Researcher: How does an antibody grip a helical surface where greasy side chains lie among acids and lysines? Covering the greasy ones risks burying a charge without a partner. Our target is a Campylobacter acyl carrier protein, and our binder is an Fv.

Target sequence: MNKQEFQALLKKAGINKKELSEISGIPYPTVNAWGSRTPYPPYIDFLLKNYIKSKIYEDIKDRILEIEKISK

Starting Fv: VH: QVQLQQPGAELVKPGASVKLSCKASGYNFIIFFINWVKQRPGQGLEWIGNIFPFNLNINYNERFKSKATLTVDTSSSTAYMQLSSLTSDDSAVYYCARSFGSGLSLAYWGQGTLVTVSA VL: EIVMTQAAPSVPVTPGESVSISCRSSKSLVDSDGRIYLYWFLQRPGQSPQLLIYRASNRASGVPDRFSGSGSGTAFTLRISRVEAEDVGVYYCLQTFDRPYTFGAGTKLELK

This is the structural model for those sequences.
């Protein structure tokens, strides 16, 4: 994972690095070091992708429930 | 419309515990923090801590770490705070408030639960 | 822990006047990307706190344009132009730069 890929995932998730630090529990200085002093941990790709999926799943679930309500 | 619903009052005895509820509606519960805030009568606001329901990340103010326990029930979109070993110092209004990271914080508050600790 | 100081515990005001409420932090609230983690709330008597200003200078939805926030670093100001009776209450600043999140002690706006 490179800086561009990381930033793209943050944008898709709708969060910045400080918010990622808050939701993950990872210290902000640690998050800020990724891609300069330290490599991006592999688990961050998994975390962000699953967070994004969770947002999409809730949107789809709500739309399905609205459709079922209307069709009845 | 985002709503956080709290019971209005709790009357409890010293030494007991109480579990305060905060029922959320009108938004995706699991991707926002629920914060808890204490306000003693005629006093200011103190942040107790927050919980992120997505991964159960919990952050406590150190001053409340031995007093408060934060949990959630995602199936009912309800956050809980248990207060233990109650004393008169715990008599206060307790608010829940939703935040998302530090960028857009605490726009939505519950009405607060007045906890009264009385023999 | 970041200490938030609101030096004035109360400010008397006549309706129609403009007032400023100050808040100072023991540490800069500005992140490396320029974002400022300072918030203003109004608590009217018997009510929950209401968000007025987020990130130092942005009005929350439904907040009248007579409320404005300014400042950076460690010094912040909430300005209320042409105070109305409904503006009575206690004004709190909050920092979310570091945990624990901390509020100022509050500044009570009182009508003369």
């Amino acid at each position: 994972m490179n800086k561009q890929e990381f930033q793209a995932l943050l944008k898709k998730a709708g969060i910045n690095k400080k918010e990622l630090s808050e939701i993950s529990g990872i210290p902000y200085p640690t998050v800020n070091a990724w891609g300069s002093r330290t490599p991006y941990p592999p688990y961050i790709d998994f975390l962000l992708k699953n967070y994004i999926k969770s947002k999409i799943y809730e949107d789809i679930k709500d739309r399905i429930l609205e459709i079922e309500k209307i069709s009845k | 419309q985002v709503q956080l619903q709290q019971p209005g009052a709790e009357l409890v005895k010293p030494g007991a515990s109480v579990k305060l509820s905060c029922k959320a509606s009108g938004y995706n519960f699991i991707i926002f923090f629920i914060n808890w805030v204490k306000q003693r009568p005629g006093q200011g606001l103190e942040w107790i801590g927050n919980i992120f329901p997505f991964n159960l990340n919990i952050n406590y103010n150190e001053r409340f770490k031995s007093k408060a326990t934060l949990t959630v029930d995602t199936s009912s979109s309800t956050a809980y705070m248990q207060l233990s070993s109650l004393t008169s110092d715990d008599s206060a209004v307790y608010y829940c408030a939703r935040s998302f990271g530090s960028g857009l914080s605490l726009a939505y508050w519950g009405q607060g639960t007045l906890v009264t600790v009385s023999a | 822990e970041i200490v938030m100081t609101q030096a004035a515990p109360s400010v008397p005001v006549t309706p129609g006047e403009s007032v400023s409420i100050s808040c100072r932090s023991s540490k800069s609230l500005v992140d490396s990307d320029g974002r400022i983690y300072l918030y203003w709330f109004l608590q009217r008597p018997g009510q929950s706190p209401q968000l007025l200003i987020y990130r130092a200078s942005n009005r929350a939805s439904g907040v009248p344009d007579r409320f404005s926030g300014s400042g950076s670093g460690t010094a912040f100001t909430l300005r209320i132009s042409r105070v109305e009776a409904e503006d009575v209450g206690v004004y709190y600043c909050l920092q979310t730069f570091d945990r624990p999140y901390t509020f100022g002690a509050g500044t009570k706006l009182e009508l003369k």

Modeller: Every structure and binding effect here, however plausible, is computed rather than measured. Numbering runs sequentially along each chain. Binder residues carry VH or VL, and the others are the target's. Each trial is compared with the parent sequence, the best design so far.

Researcher: The starting Fv has no reliable pose, so no contacts to cite. Suppose I say that I to F at position 31 in VH CDR-H1, with S to V at position 102 in CDR-H3, would impair recognition. True?

Modeller: Not true; predicted recognition improves, and this becomes the parent sequence. VH F31 rests against Y51 and S54, and VH V102 against I15. Added nonpolar surface probably helps, though neither swap can take sole credit.

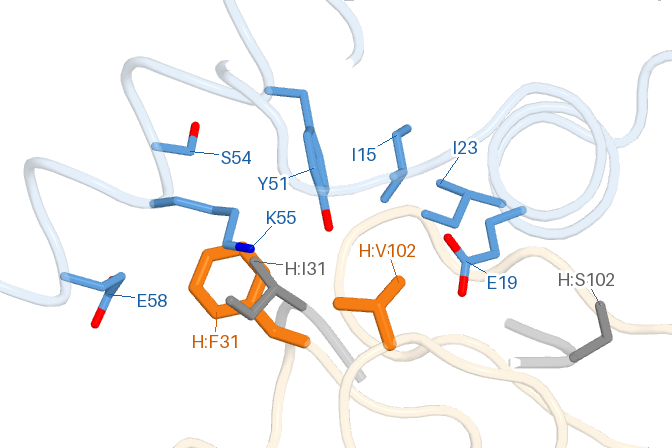
VH I to F at position 31 and S to V at position 102 near I15, Y51 and S54, with old side chains gray, new ones orange and target residues blue. Here and below, any dashes link polar atoms that lie close in one sampled model; the text follows the consensus of the predictions, so the two can differ.

Researcher: Does F to I at position 31, with F to Y at position 54 in CDR-H2, both VH, strengthen binding? The first ring touches Y51 and S54; the second has no stable partner.

Modeller: No, predicted binding gets much weaker, and no dependable pose remains. Either the lost ring or the added hydroxyl could be responsible.

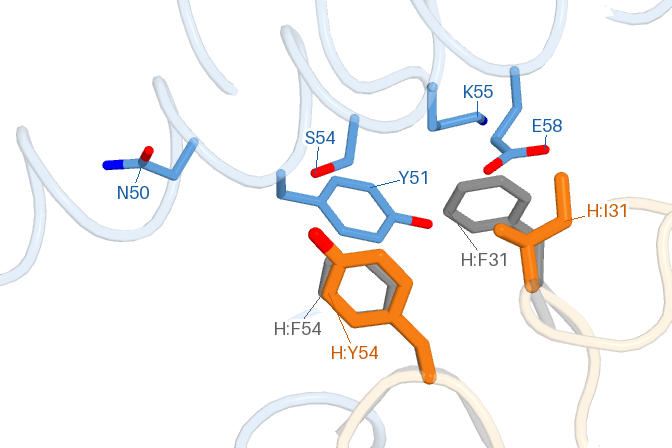
VH F to I at position 31 and F to Y at position 54, overlaid on the parent's pose near Y51 and S54.

Researcher: VL F97, in CDR-L3, lies against K18 and hydrogen-bonds to it through the backbone. Is F to Y at position 97 expected to increase affinity?

Modeller: No change is expected, so the parent stays. Tyrosine keeps both contacts, and its hydroxyl apparently adds nothing.

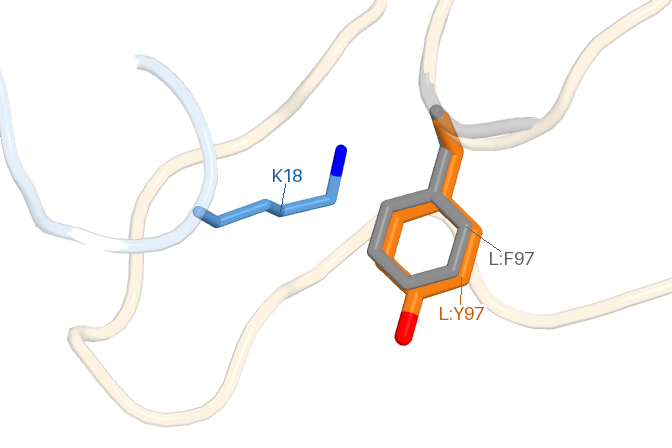
VL F to Y at position 97 beside K18.

Researcher: VL Y37, in CDR-L1, also touches K18. Should Y to W at position 37 be considered a gain-of-binding variant?

Modeller: No, it is predicted to be neutral and is left behind. The larger ring reaches E19 too, but covering a charged residue may offer little.

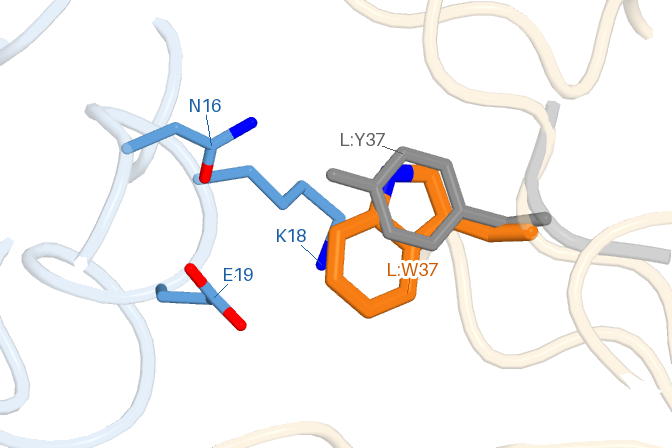
VL Y to W at position 37 beside K18 and E19.

Researcher: In the same loop, VL S32 grazes Y28. Is S to T at position 32 a gain or a loss?

Modeller: Seemingly a wash in the predictions, so serine stays. Threonine brushes Y28 and N32, while VL D31 trades its hydrogen bond to N16 for one to Y28, perhaps an even exchange.

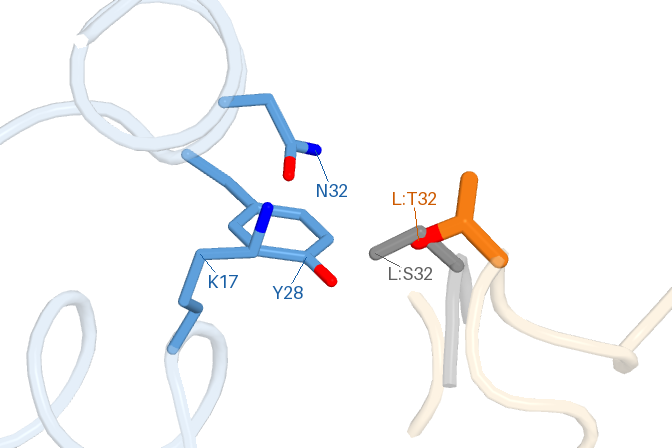
VL S to T at position 32 near Y28 and N32.

Researcher: VH F31 contacts Y51 and S54, and VH L104, in CDR-H3, contacts E22. F to L at position 31 with L to I at position 104: keep or toss?

Modeller: Toss; predicted binding worsens and the pose becomes uncertain. Both swaps stay nonpolar, so shape may matter at one or both positions.

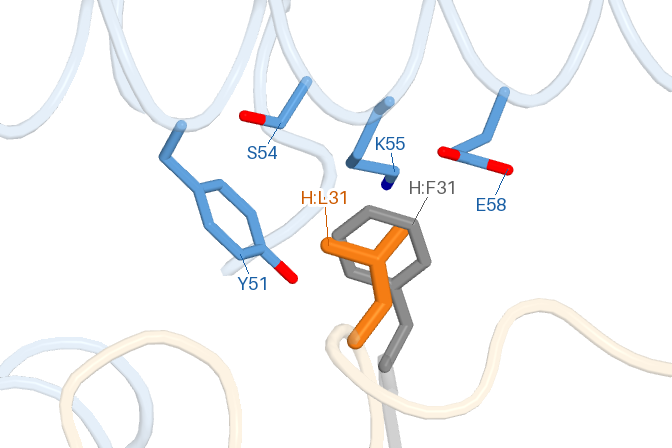
VH F to L at position 31 near Y51 and S54.

Researcher: VH F33, in CDR-H1, covers E22 and I23, and VH F52, in CDR-H2, also meets I23. F to D at position 33 with F to Q at position 52 would impair recognition. True?

Modeller: True, predicted recognition suffers badly, with no convincing pose. The pair probably strips nonpolar cover from I23 while putting an acid near E22.

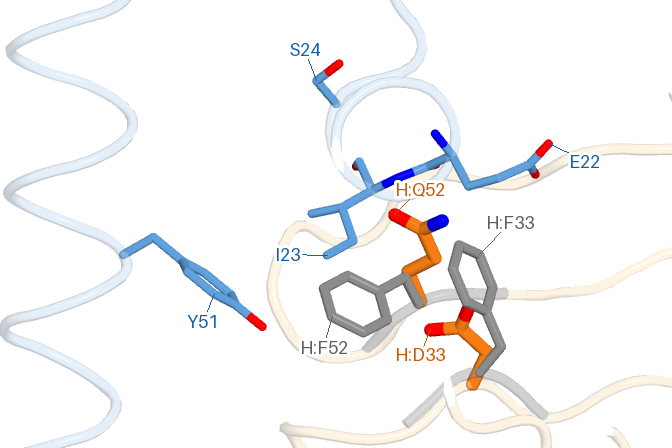
VH F to D at position 33 and F to Q at position 52, overlaid on the parent's pose near E22 and I23.

Researcher: Does F to S at position 31 in VH, with D to E at position 98 in VL CDR-L3, strengthen binding? The ring sits on Y51 and S54; the aspartate has no lasting contact.

Modeller: No, modelled binding gets weaker and the pose is unresolved. Serine may be too small and polar here, though its effect isn't isolated.

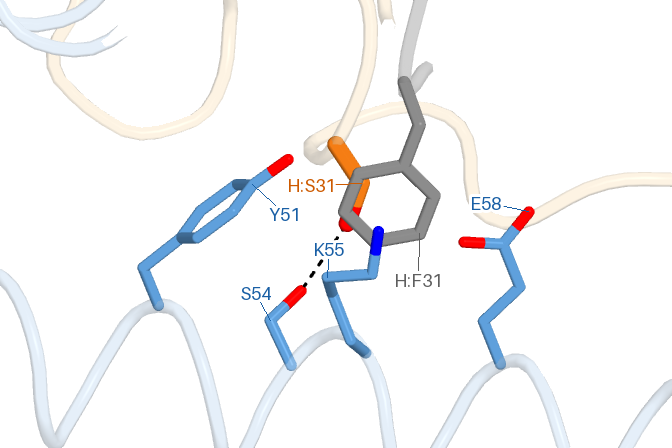
VH F to S at position 31 near Y51 and S54.

Researcher: In VH CDR-H3, neither G103 nor L106 holds on to the target. Is G to I at position 103, with L to R at position 106, expected to increase affinity?

Modeller: Yes, an increase is expected, giving a new parent sequence. VH I103 nestles against I15, E19 and Y51, while VH R106 forms salt bridges with E58, D59 and D62. VH F31 leaves Y51 and VH V102 leaves I15. Nonpolar bulk and a positive charge facing acids could both contribute.

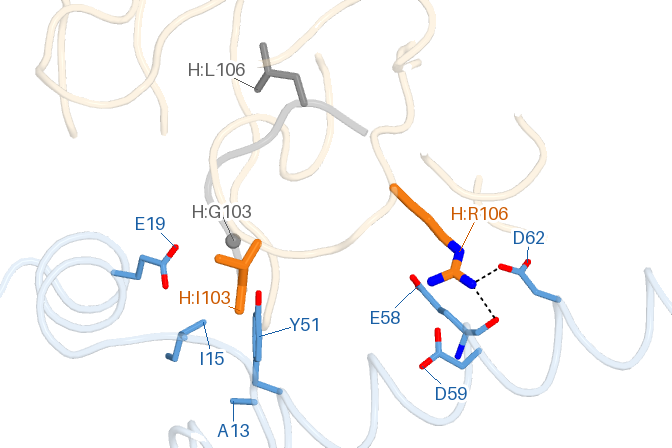
VH G to I at position 103 and L to R at position 106 near I15, Y51, E58, D59 and D62.

Researcher: VH F31 now lies against F46, L47 and N50. Is F to I at position 31, alone, a gain-of-binding variant?

Modeller: Yes, it gains predicted binding and is carried forward. Isoleucine touches L47 and N50, although VH R106 loses its bridge to E58 and VH N57 its hydrogen bond to the E22 backbone. The contacts don't explain the gain. Isoleucine here also featured in poorer designs, so its value may depend on its surroundings.

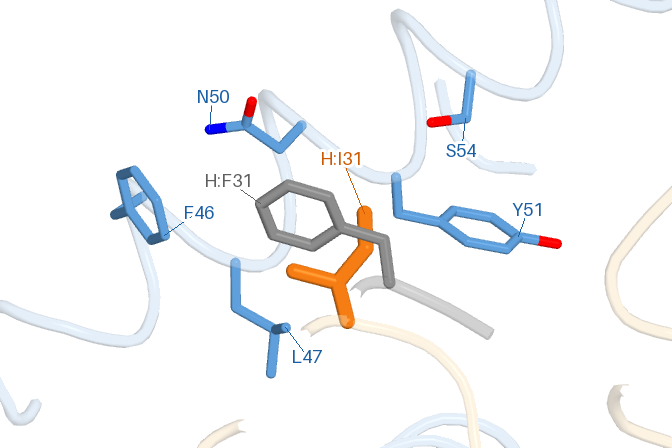
VH F to I at position 31 near F46, L47 and N50.

Researcher: VH V102 now leans on E19. Is V to G at position 102 a gain or a loss?

Modeller: Seemingly a large loss, with no trustworthy pose predicted. Glycine removes the side chain and probably loosens CDR-H3.

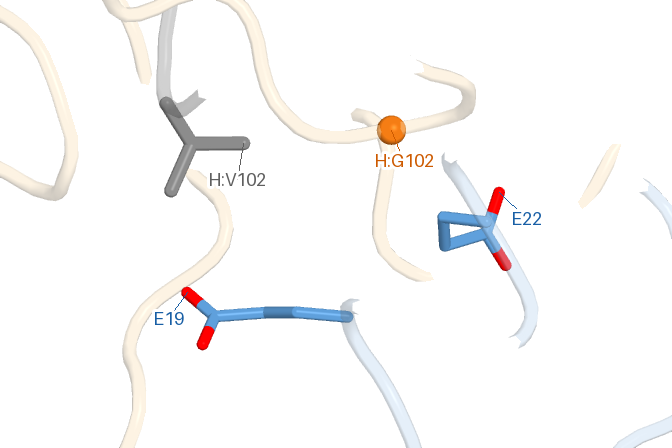
VH V to G at position 102, overlaid on the parent's pose near E19 and E22.

Researcher: VH L104 now touches K55, and VL D98 still lacks a partner. L to P at position 104 with D to A at position 98: keep or toss?

Modeller: Either; predicted binding is about the same, so the parent stands. Proline only skims E58 and alanine finds no partner, suggesting that neither original side chain carries much here.

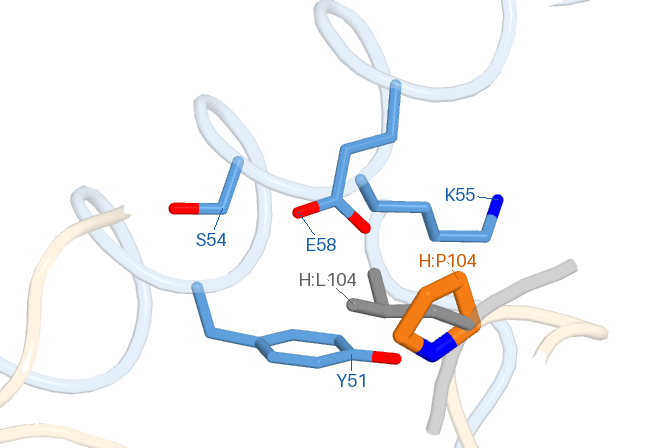
VH L to P at position 104 near K55 and E58.

Researcher: VL D33, in CDR-L1, hydrogen-bonds to N16, and VL F97 holds K18. D to Q at position 33 with F to Q at position 97 would impair recognition. True?

Modeller: True, predicted recognition is impaired. Both hydrogen bonds survive, but position 97 stops packing against K18, and VL R35 leaves I15. Losing the ring or the negative charge could explain it.

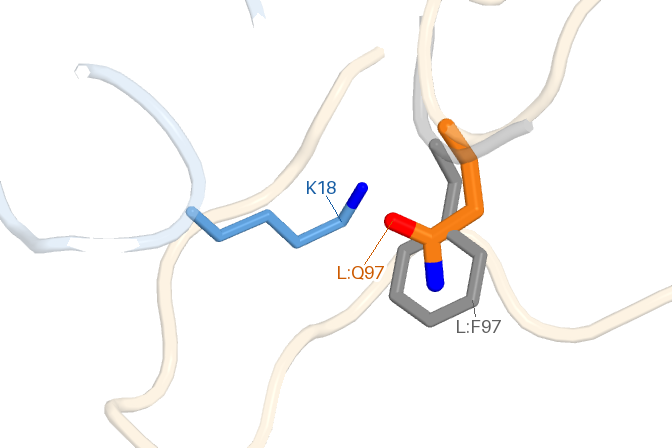
VL F to Q at position 97 beside K18.

Researcher: VL T96, in CDR-L3, makes only glancing contact with E22. Does T to N at position 96 strengthen binding?

Modeller: No, predicted binding gets far weaker, without a settled pose. So faint a contact doesn't explain that; threonine may support the loop's shape.

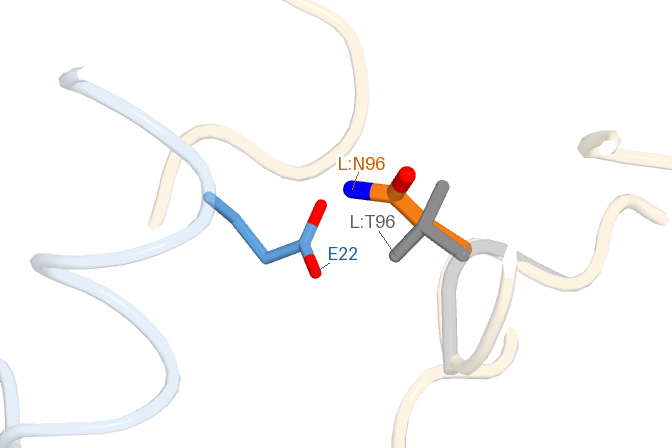
VL T to N at position 96, overlaid on the parent's pose near E22.

Researcher: VL D31, in CDR-L1, hydrogen-bonds to N16 and touches K18. Is D to V at position 31 expected to increase affinity?

Modeller: No; a large decrease is expected. Valine still touches K18 but cannot bond to N16, and across the interface VH I31 slips off L47 and N50. The aspartate may help position the whole Fv.

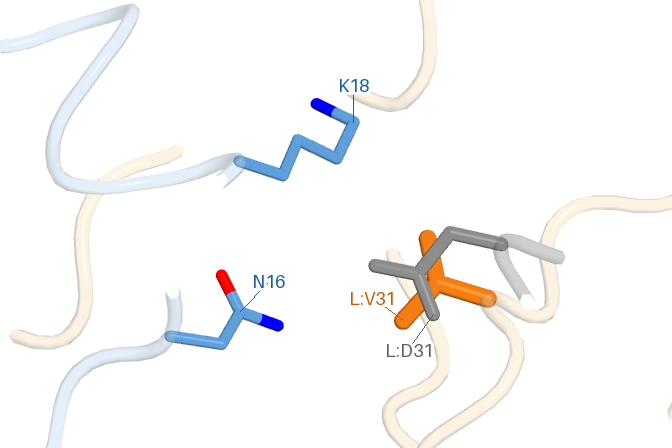
VL D to V at position 31 beside N16 and K18.

Researcher: VL F97 still has its packing and backbone bond with K18. In this parent, is F to Y at position 97 a gain-of-binding variant?

Modeller: No, predicted binding is again neutral, and phenylalanine stays. Both contacts persist, though VL R35 leaves I15. Either ring seems adequate.

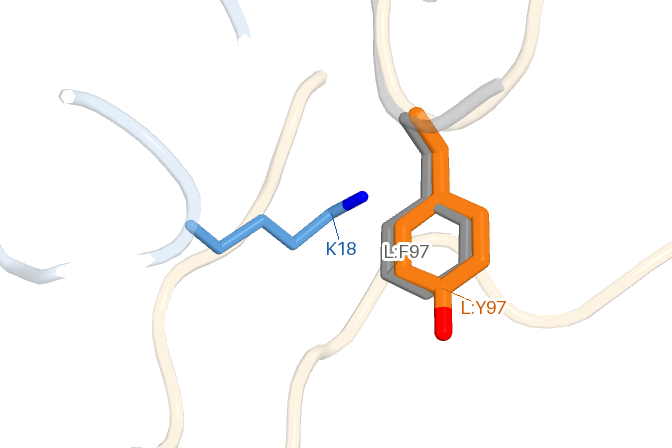
VL F to Y at position 97 beside K18.

Researcher: VH S105, in CDR-H3, has no regular contact. Is S to E at position 105 a gain or a loss?

Modeller: Seemingly a large predicted gain, making this the parent sequence. Glutamate forms a salt bridge with K55. VH F54 and VH F100 gain contact with L47, and the latter with I23, while VH I103 leaves Y51 and VH V102 leaves E19. The charge pair plausibly seats the rings better on the nonpolar patch.

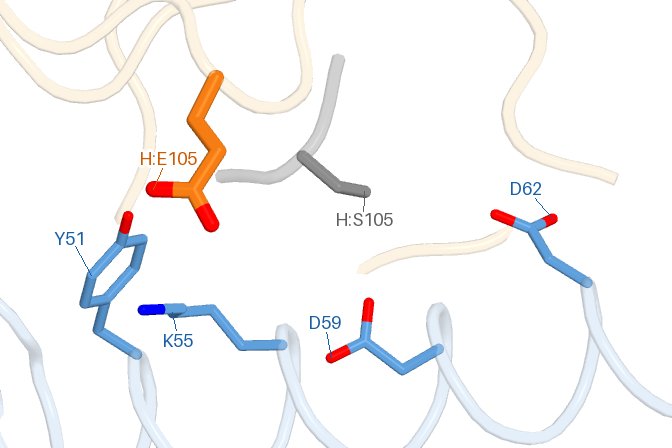
VH S to E at position 105 near K55, D59 and D62.

Researcher: VH N28, in CDR-H1, brushes N50, and VH F54 covers Y43, F46 and L47. N to L at position 28 with F to L at position 54: keep or toss?

Modeller: Toss; predicted binding worsens. VH L28 settles against N50, but VH L54 hardly reaches the ring's partners. That lost cover probably outweighs the new contact.

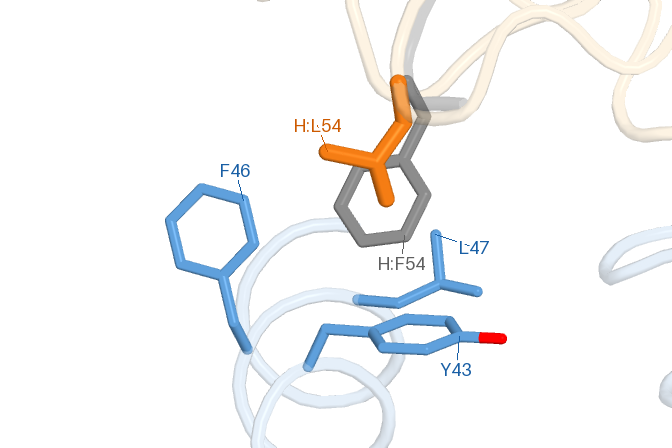
VH F to L at position 54 near Y43, F46 and L47.

Researcher: Which design comes out best?

Modeller: The one with VH V102, I103, E105 and R106, and isoleucine restored at VH position 31. It has a confident modelled interface and is predicted to bind far better than the start.

Final Fv: VH: QVQLQQPGAELVKPGASVKLSCKASGYNFIIFFINWVKQRPGQGLEWIGNIFPFNLNINYNERFKSKATLTVDTSSSTAYMQLSSLTSDDSAVYYCARSFGVILERAYWGQGTLVTVSA VL: EIVMTQAAPSVPVTPGESVSISCRSSKSLVDSDGRIYLYWFLQRPGQSPQLLIYRASNRASGVPDRFSGSGSGTAFTLRISRVEAEDVGVYYCLQTFDRPYTFGAGTKLELK

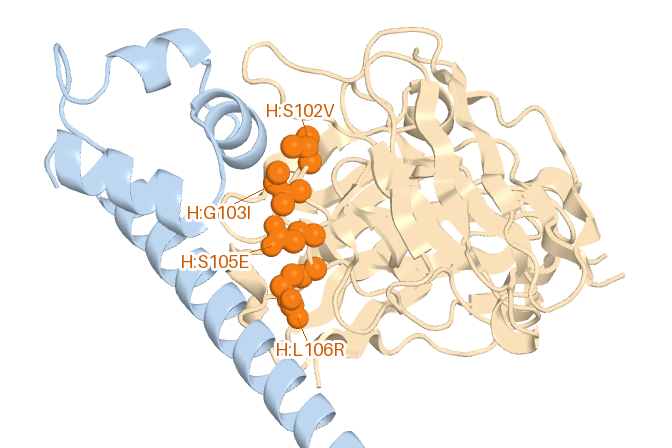
The final complex, with the target pale blue, the binder pale orange and side chains that differ from the start as orange spheres.

Researcher: So what does this target want?

Modeller: The predictions favor a nonpolar center with matched charges around it. Aromatic rings at VH 33, 52, 54 and 100 cover I23, Y43, F46, L47 and Y51. Branched side chains suit VH 31, against L47, and VH 102 and 103, near I15, E19 and E22. An acid at VH 105 pairs with K55, and arginine at VH 106 meets E58, D59 and D62. VL supplies polar partners, with D33 bonding to N16, R35 and R55 to E19, and R99 to E22.

They also favor keeping VL D31, VL T96 and a ring at VL 97. Avoid glycine at VH 102 and, judging from paired swaps, smaller or polar replacements for the central rings.